A nanobody against mitomycin biosynthesis 6-O-methyltransferase

The surface we are looking at is made of helices and the loops beside them. It is rich in charged side chains, both acidic and basic, with leucines and a methionine among them. It belongs to a mitomycin biosynthesis 6-O-methyltransferase from a termite gut metagenome, and our sequence may represent just one domain of that protein. The binder covering it is a nanobody of 117 residues. All structures and binding outcomes here are estimates from computed models of the interface, and none has been measured.

Here is the target: MKDELKNMFTEHWKYLTINAACKLDLFDALEIPMTAKELCEKLRLNERNLTTLLKALCSIDFLKYDDNTFSLNEKSALLTEKHPESLKYACMNWSDEHLTAWQNLDYSIKTGKSAFEYLYQGDFFSYLNKFPAKLDDYHKAMYEYARDDYQKLPDLIDFSIHKSIMDVGGGYGAAINAIKTKYPVIECYLFDFRDAFL

And here is the starting nanobody: QVQLVESGGGLVQPGGSLRLSCAASRSLYSGIVVGWYRQAPGKERESVASHSFSEGTDYADSVKGRFTISRDNAKNTVYLQMNSLKPEDTAVYYCTTYRPALDEDSWGQGTQVTVSS

Folding the sequences together gives this model.
């Protein structure tokens, strides 16, 4: 019981390790198995630092290590950009501003106010409008979450449906959180089709 | 593919300064190498400056001490500060990004810099 509780305290490092690998394009580089030396040369990274990351990823079952080479497994293959079912942007979406806001959950409990708005002086969508590239990354993440549903409903997902949803959208972060609470990710994208679907 | 849009070019007198900006259509994560190239009339493109977090900055000998590359990852923008401009700096300047993991180059449309009296 105490050991399980102590392990829970550090589970967040697993996400942070995977996210750092995504930001370095590490999994994309490993579409062909490589040694640590080959990988550090390709990524233009320090070999000792990269080896530390590679070992951490192996320890959480996100890479295979065999015969002095590292390779993807089924989980890390989904974090490559070219994979047709990629979740790379979905993974990175929950870092940075979102992570910082979650670290201030106690403020939100005490005050009943949004930690994001406290930290960043505006709601999530106002913030994204200041940073077009972050907005684009957010749309890629939302597409990745909804892609399987999009594939299942080809006749129902056309530009006329897309336009109708864009007129309704306005509270991106709040709407998505409320929908994810009540409905699986699949139904979430159908309700909020704004910029998330091209 | 990253879309790159340069701005800040123009006509300037010798000894003057310009600051070029390059807005990227996606986040400039730490794995992305950014750079500037230029092409003068009748000449081949040449590297002017590059930056990566692992290798730092690199400049062509002809611009060292006069040009400074920088980037603002929060704004997804790359800059080239050009000081003490000379007529031989006249060229079209291109913003570039490179992703080593994917061997993926992206180039902007270019912005004209003209240095003449």

Residues are numbered sequentially along each chain, without an antibody numbering scheme. At the start, the binder's CDR1 lies against target K23, E81, M92 and D137. CDR2 meets target R44 and L45, while CDR3 reaches target D25, D28, A29, R44 and E81. Every trial is compared with the parent sequence, meaning the best design so far, and every change is made in the binder.

The first trial is Y29R, in CDR1, and it ranks about level with the parent sequence. The tyrosine rests against target K23 and M92 and hydrogen-bonds to target D137. Arginine keeps that packing and meets D137 with a salt bridge. Elsewhere, binder P100 gains contact with target L43, and binder G31 loses its backbone hydrogen bond to target K23. A long side chain with a polar tip seems able to do much the same job as the tyrosine. With no gain, we keep Y29.

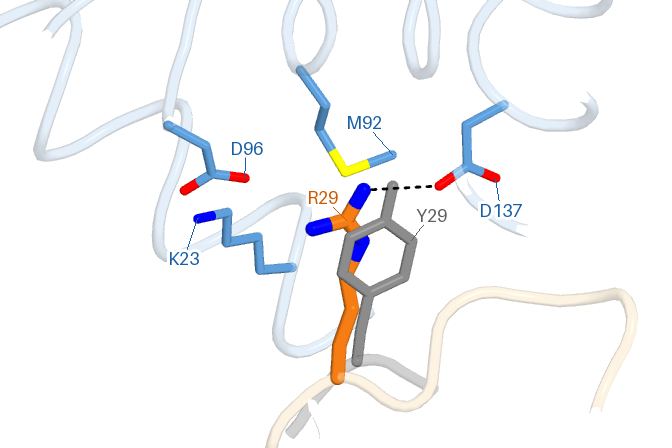
Y29R is shown with target K23, M92, D96 and D137, with the old side chain gray, the new one orange and the target's residues blue, as in all the close-ups. The close-ups each come from a single predicted structure, whose polar contacts are dashed; only those that persist from model to model count as bonds in the text.

Trial two, G31A/D105E, leaves the ranking essentially where it was. In CDR1, alanine 31 touches target L24, but the backbone hydrogen bond that glycine made to target K23 is gone, as is the bond from binder Y29 to target D137. Position 105, in CDR3, has no lasting contact with the target as either acid. The gains and losses may simply cancel, and neither change is kept.

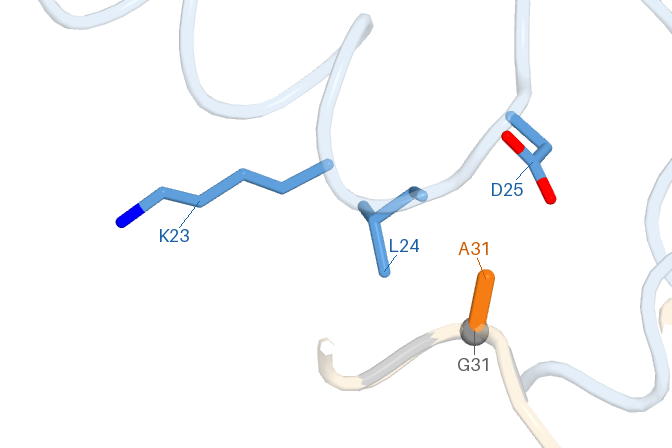
G31A is shown beside target K23, L24 and D25.

In trial three, L102Y in CDR3 is favored by the calculation. Leucine lies against target D28. Tyrosine keeps that contact, adds a hydrogen bond to D28 and extends to target K82, while binder E104 picks up a salt bridge with the same lysine. A flat ring offers a broad face to the carbon atoms of these charged side chains, which may be why it suits the spot. Y102 enters the parent sequence.

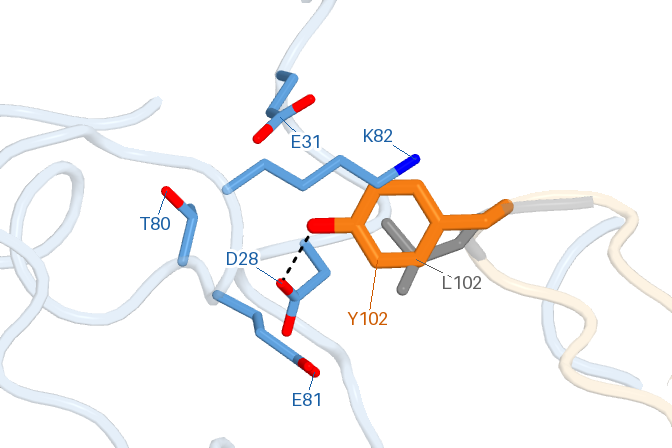
L102Y is shown among target D28, E31, T80, E81 and K82.

Trial four combines Y29G/Y102L and ranks far worse. The calculation cannot place this nanobody reliably, so we have no new contacts to inspect. Glycine removes the side chain that lay on target K23 and M92 and bonded to target D137, and leucine undoes the previous gain. Because the starting design does find a pose with L102, the glycine probably contributes to the drop. We discard the pair.

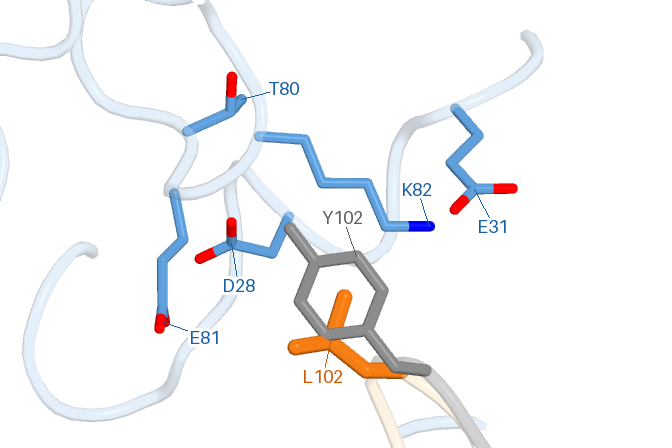
Y102L is shown with target D28, E31, T80, E81 and K82.

Next, in trial five, Y102K is strongly disfavored. You might expect a lysine to be welcome near the acidic target D28, but again no dependable pose emerges. We know only what is given up: the tyrosine's hydrogen bond to D28 and its ring against D28 and target K82. Repulsion from K82 is conceivable, though we cannot see it here. The tyrosine stays.

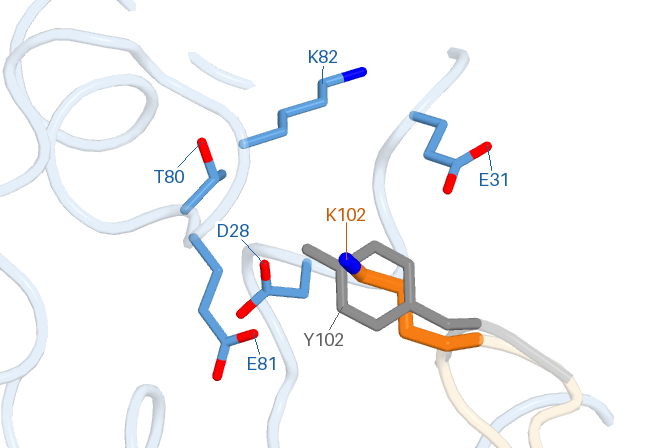
Y102K is shown with target D28, E31, T80, E81 and K82.

Trial six brings S27R/Y98H, and the pair ranks better. In CDR1, serine 27 hydrogen-bonds to target D137. Arginine lies along D137 and reaches a salt bridge with target D96, although it also brings its positive charge near target K23. In CDR3, tyrosine 98 leans on target R44, which histidine only grazes. The new salt bridge is a tempting explanation, but the changes arrive together and we cannot divide the credit. Both are carried forward.

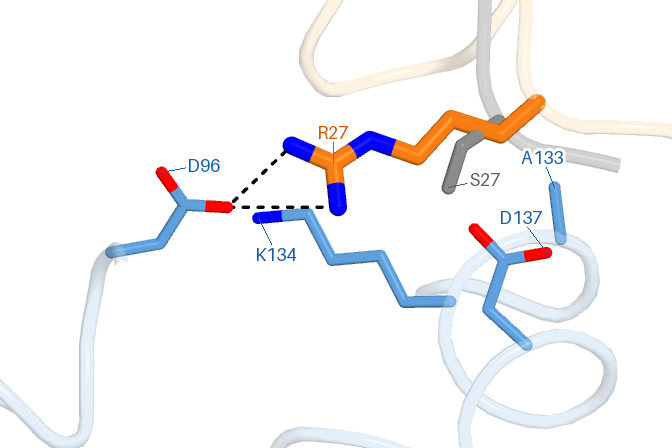
S27R is shown near target D96, A133, K134 and D137.

With V33P, trial seven ranks worse. This CDR1 valine sits against target R44, and proline holds no consistent contact. Other contacts shift too: binder Y29 loses its hydrogen bond to target D137, binder S54 takes over from E55 in packing against target R44, and binder R26 comes near the like charge of target K88. Proline restricts the backbone and has no amide hydrogen, so these scattered effects may reflect a distorted loop. We retain V33.

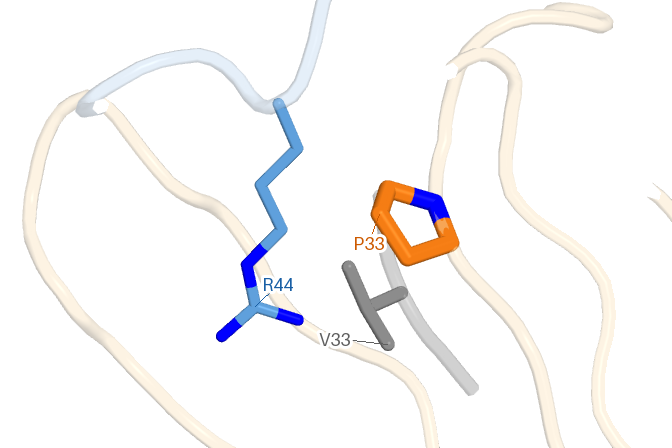
V33P is shown next to target R44.

The calculation disfavors R26W, our eighth trial. In the parent sequence, this CDR1 arginine forms a salt bridge with target E81 and a hydrogen bond with target Y89, at the price of lying near target K140. Tryptophan makes neither bond and merely brushes target A133, D136, D137 and K140. The arginine's polar partners appear to be worth more than relief from a neighboring positive charge, and R26 remains.

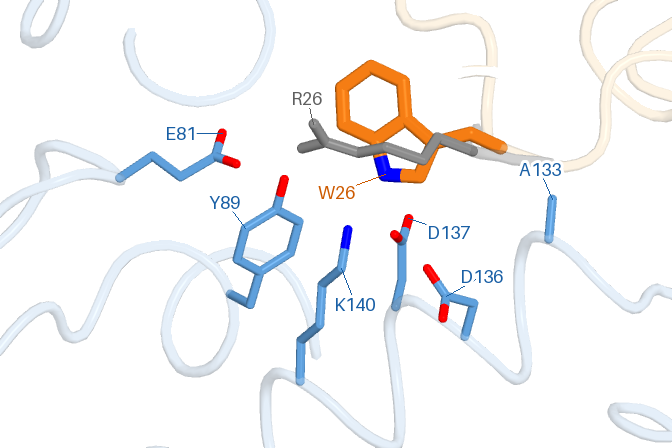
R26W is shown with target E81, Y89, A133, D136, D137 and K140.

Trial nine, Y102F, makes no real difference to the ranking. Without the hydroxyl, the hydrogen bond to target D28 disappears, yet the ring still lies on target D28 and K82 and now meets D25 and E81 as well. Binder R26 loses its bond to target Y89, and binder A101 its contact with target D28. This suggests that the ring matters more than the hydroxyl, or that wider packing makes up for the lost bonds. The parent sequence keeps its tyrosine.

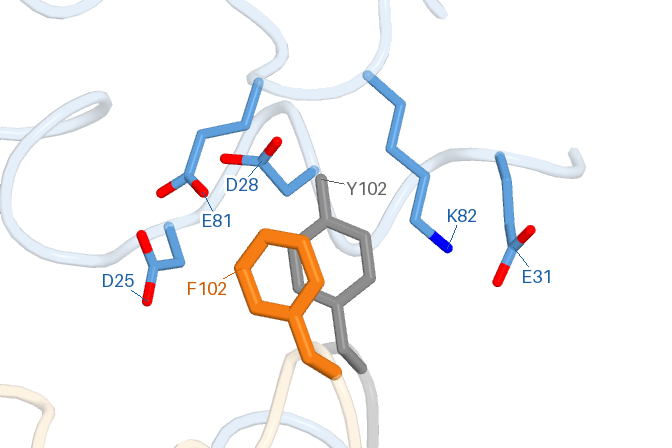
Y102F is shown among target D25, D28, E31, E81 and K82.

In trial ten, G31I ranks better than the parent sequence. By now the glycine makes only glancing contact with target K23. Isoleucine settles against target L24, D25, L43 and L45, so a branched nonpolar side chain covers a cluster of leucines on this charged surface. Burying that patch is the likely benefit. It would also fit trial two, where the smaller alanine reaches only L24 and, in company with D105E, brings no gain. We carry I31 forward.

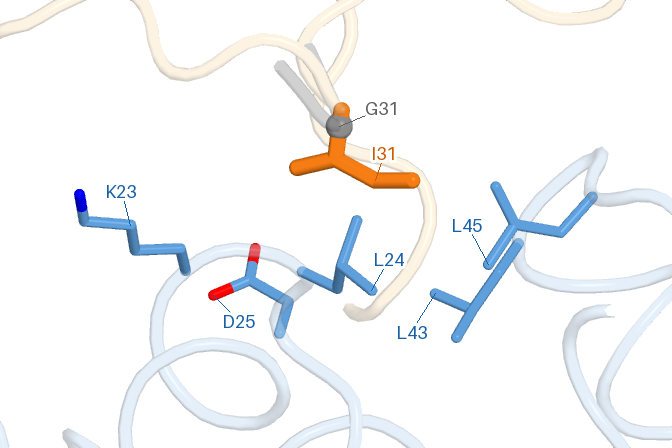
G31I is shown against target K23, L24, D25, L43 and L45.

Trial eleven tests R27Y, which the calculation neither favors nor disfavors. Arginine has its salt bridge with target D96 and its packing on target D137, but it now sits near both K23 and K134 of the target. Tyrosine gives up the attraction and the repulsion alike and rests on target A133 and K134. The exchange looks roughly even, which is another reason for caution about crediting the salt bridge in trial six. R27 stays in place.

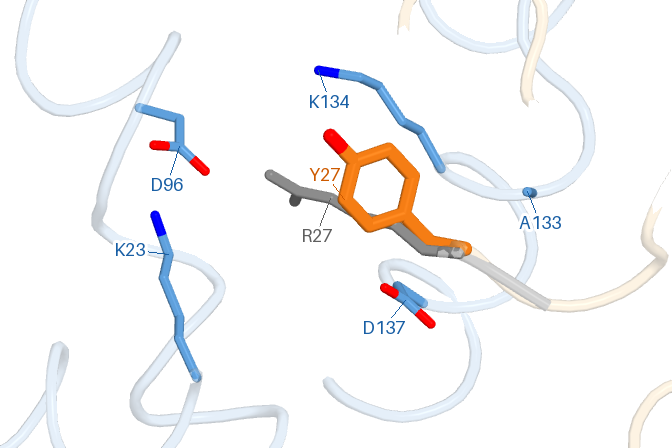
R27Y is shown with target K23, D96, A133, K134 and D137.

Trial twelve returns to Y102K, now in the parent sequence carrying R27, I31 and H98, and it ranks far worse. This time we have a pose. Lysine touches target D28 and forms a salt bridge with target E31, and binder R99 gains one with target D28. The tyrosine's hydrogen bond and its contact with target K82 are lost. Exposed salt bridges compete with water, and here they apparently cannot replace the ring. The change is dropped.

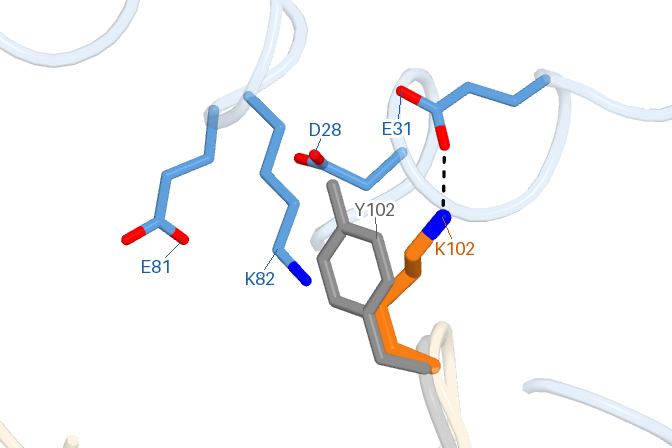
Y102K is shown among target D28, E31, E81 and K82.

Y102V, in trial thirteen, is also disfavored. Valine scarcely reaches target D28, and the tyrosine's hydrogen bond and packing on target K82 are gone. Binder R99 again gains a salt bridge with target D28, while binder P100 comes away from target L43. Taken with the leucine and phenylalanine results, this suggests that nonpolar character alone is insufficient and that size and shape count. We stay with Y102.

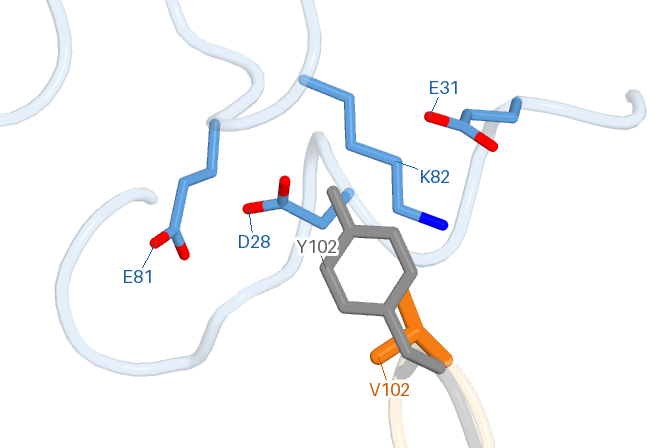
Y102V is shown with target D28, E31, E81 and K82.

For trial fourteen we have S54L/Y102H, and it falls far down the ranking. In CDR2, serine 54 hydrogen-bonds to the backbone of target R44. Leucine replaces that bond with packing on target R44, L45 and N46, while binder F53 gains contact with target L45 and binder E55 no longer packs on R44. Histidine 102 lies on target D25 and D28, without the tyrosine's hydrogen bond or its reach to target K82. Either change could be responsible, or both, and neither is kept.

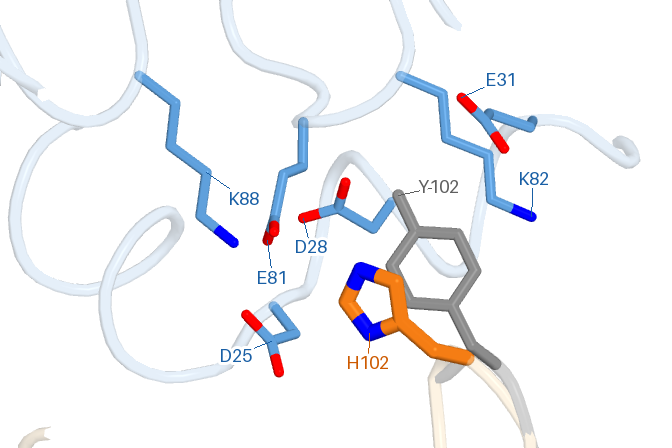
Y102H is shown near target D25, D28, E31, E81, K82 and K88.

Trial fifteen, Y29F, ranks far worse. The ring still rests on target K23 and M92, but without a hydroxyl it cannot bond to target D137. The only other difference is a new contact from binder R27 to target A133. Since arginine at position 29 engages D137 and holds its rank, we can infer that a bulky residue here needs a polar tip. Still, trial two loses the same bond with no net penalty, so the contacts do not fully explain the size of this drop. Y29 is retained.

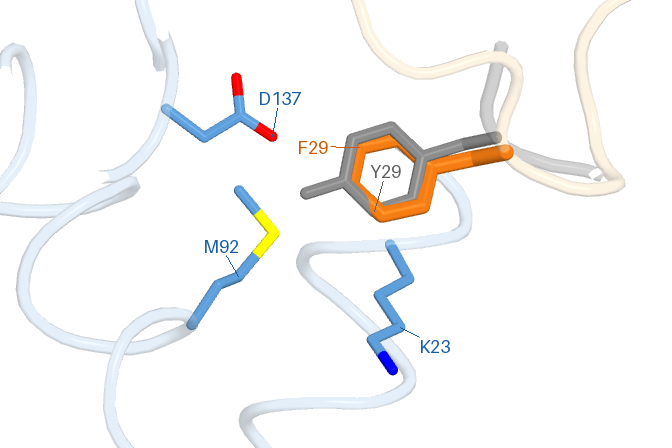
Y29F is shown with target K23, M92 and D137.

The calculation strongly disfavors S54L/P100E in trial sixteen, and it finds no convincing placement for the nanobody. In the parent sequence, serine 54 bonds to the backbone of target R44, and proline 100, in CDR3, lies on target L43. Glutamate would put a charge beside that leucine and loosen the loop. S54L has now appeared in two sharply disfavored pairs, which makes it suspect, but it has not been tested alone. We set both changes aside.

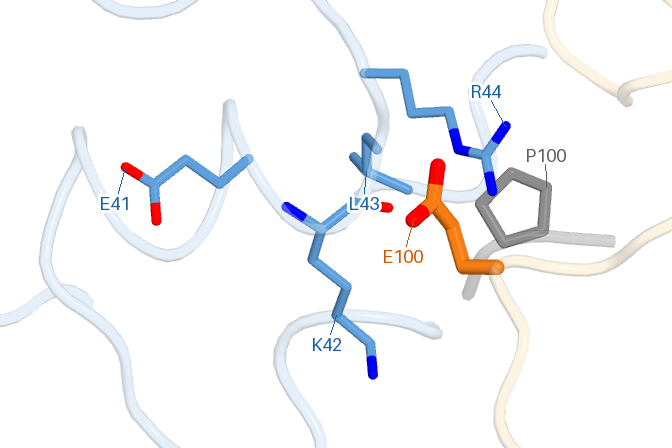
P100E is shown with the variant laid onto the earlier design's pose, beside target E41, K42, L43 and R44.

In trial seventeen, Y29S ranks worse. Serine has a hydroxyl, but it is short: it only skims target K23, and the contacts with target M92 and D137 vanish. Binder R27 also loses its salt bridge with target D96 and its proximity to K23. A hydroxyl seems useful only on a side chain long enough to deliver it. The contacts do not tell us why serine costs less than phenylalanine. Again we keep the tyrosine.

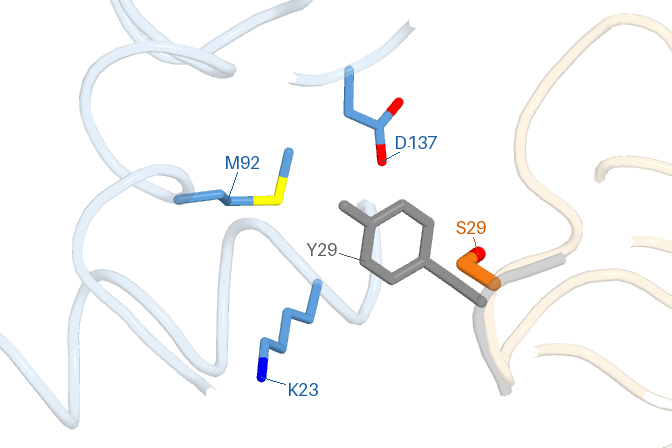
Y29S is shown with target K23, M92 and D137.

The best design overall is therefore the one from trial ten, carrying S27R/G31I/Y98H/L102Y. It ranks far better than the starting nanobody, and its predicted interface is moderately confident.

Its sequence is: QVQLVESGGGLVQPGGSLRLSCAASRRLYSIIVVGWYRQAPGKERESVASHSFSEGTDYADSVKGRFTISRDNAKNTVYLQMNSLKPEDTAVYYCTTHRPAYDEDSWGQGTQVTVSS

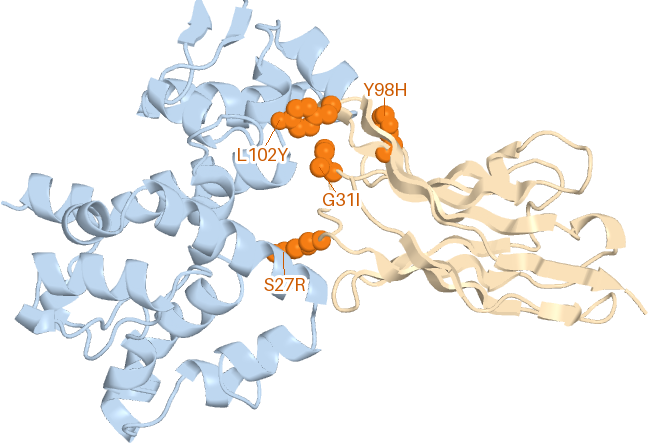
The whole final complex is shown with the target pale blue, the binder pale orange and the side chains that differ from the start as orange spheres.

So what does this target want from a binder? The predictions favor a large aromatic ring at binder position 102, tyrosine or phenylalanine, against target D28 and K82. At position 31 they favor isoleucine, covering target L24, L43 and L45. At position 29 they favor a long side chain that lies on target K23 and M92 and offers a polar end to D137, as tyrosine and arginine do. They prefer arginine to tryptophan at position 26, facing target E81 and Y89, and valine to proline at position 33, beside target R44. Position 27 accepts either arginine or tyrosine, and the separate value of H98 is unknown.

Around these, the modelled interface includes salt bridges from binder R99 to target D25 and E81 and from binder E55 to target R44, neither position having been varied. Binder S54 and P100 are sensible to keep, although the evidence comes only from paired changes. The predictions argue against lysine, valine or leucine at 102, and against phenylalanine, serine and probably glycine at 29. Charged as this surface is, an extra salt bridge does not guarantee a better rank, and the clearest computed gains come from side chains with the size and shape to cover it.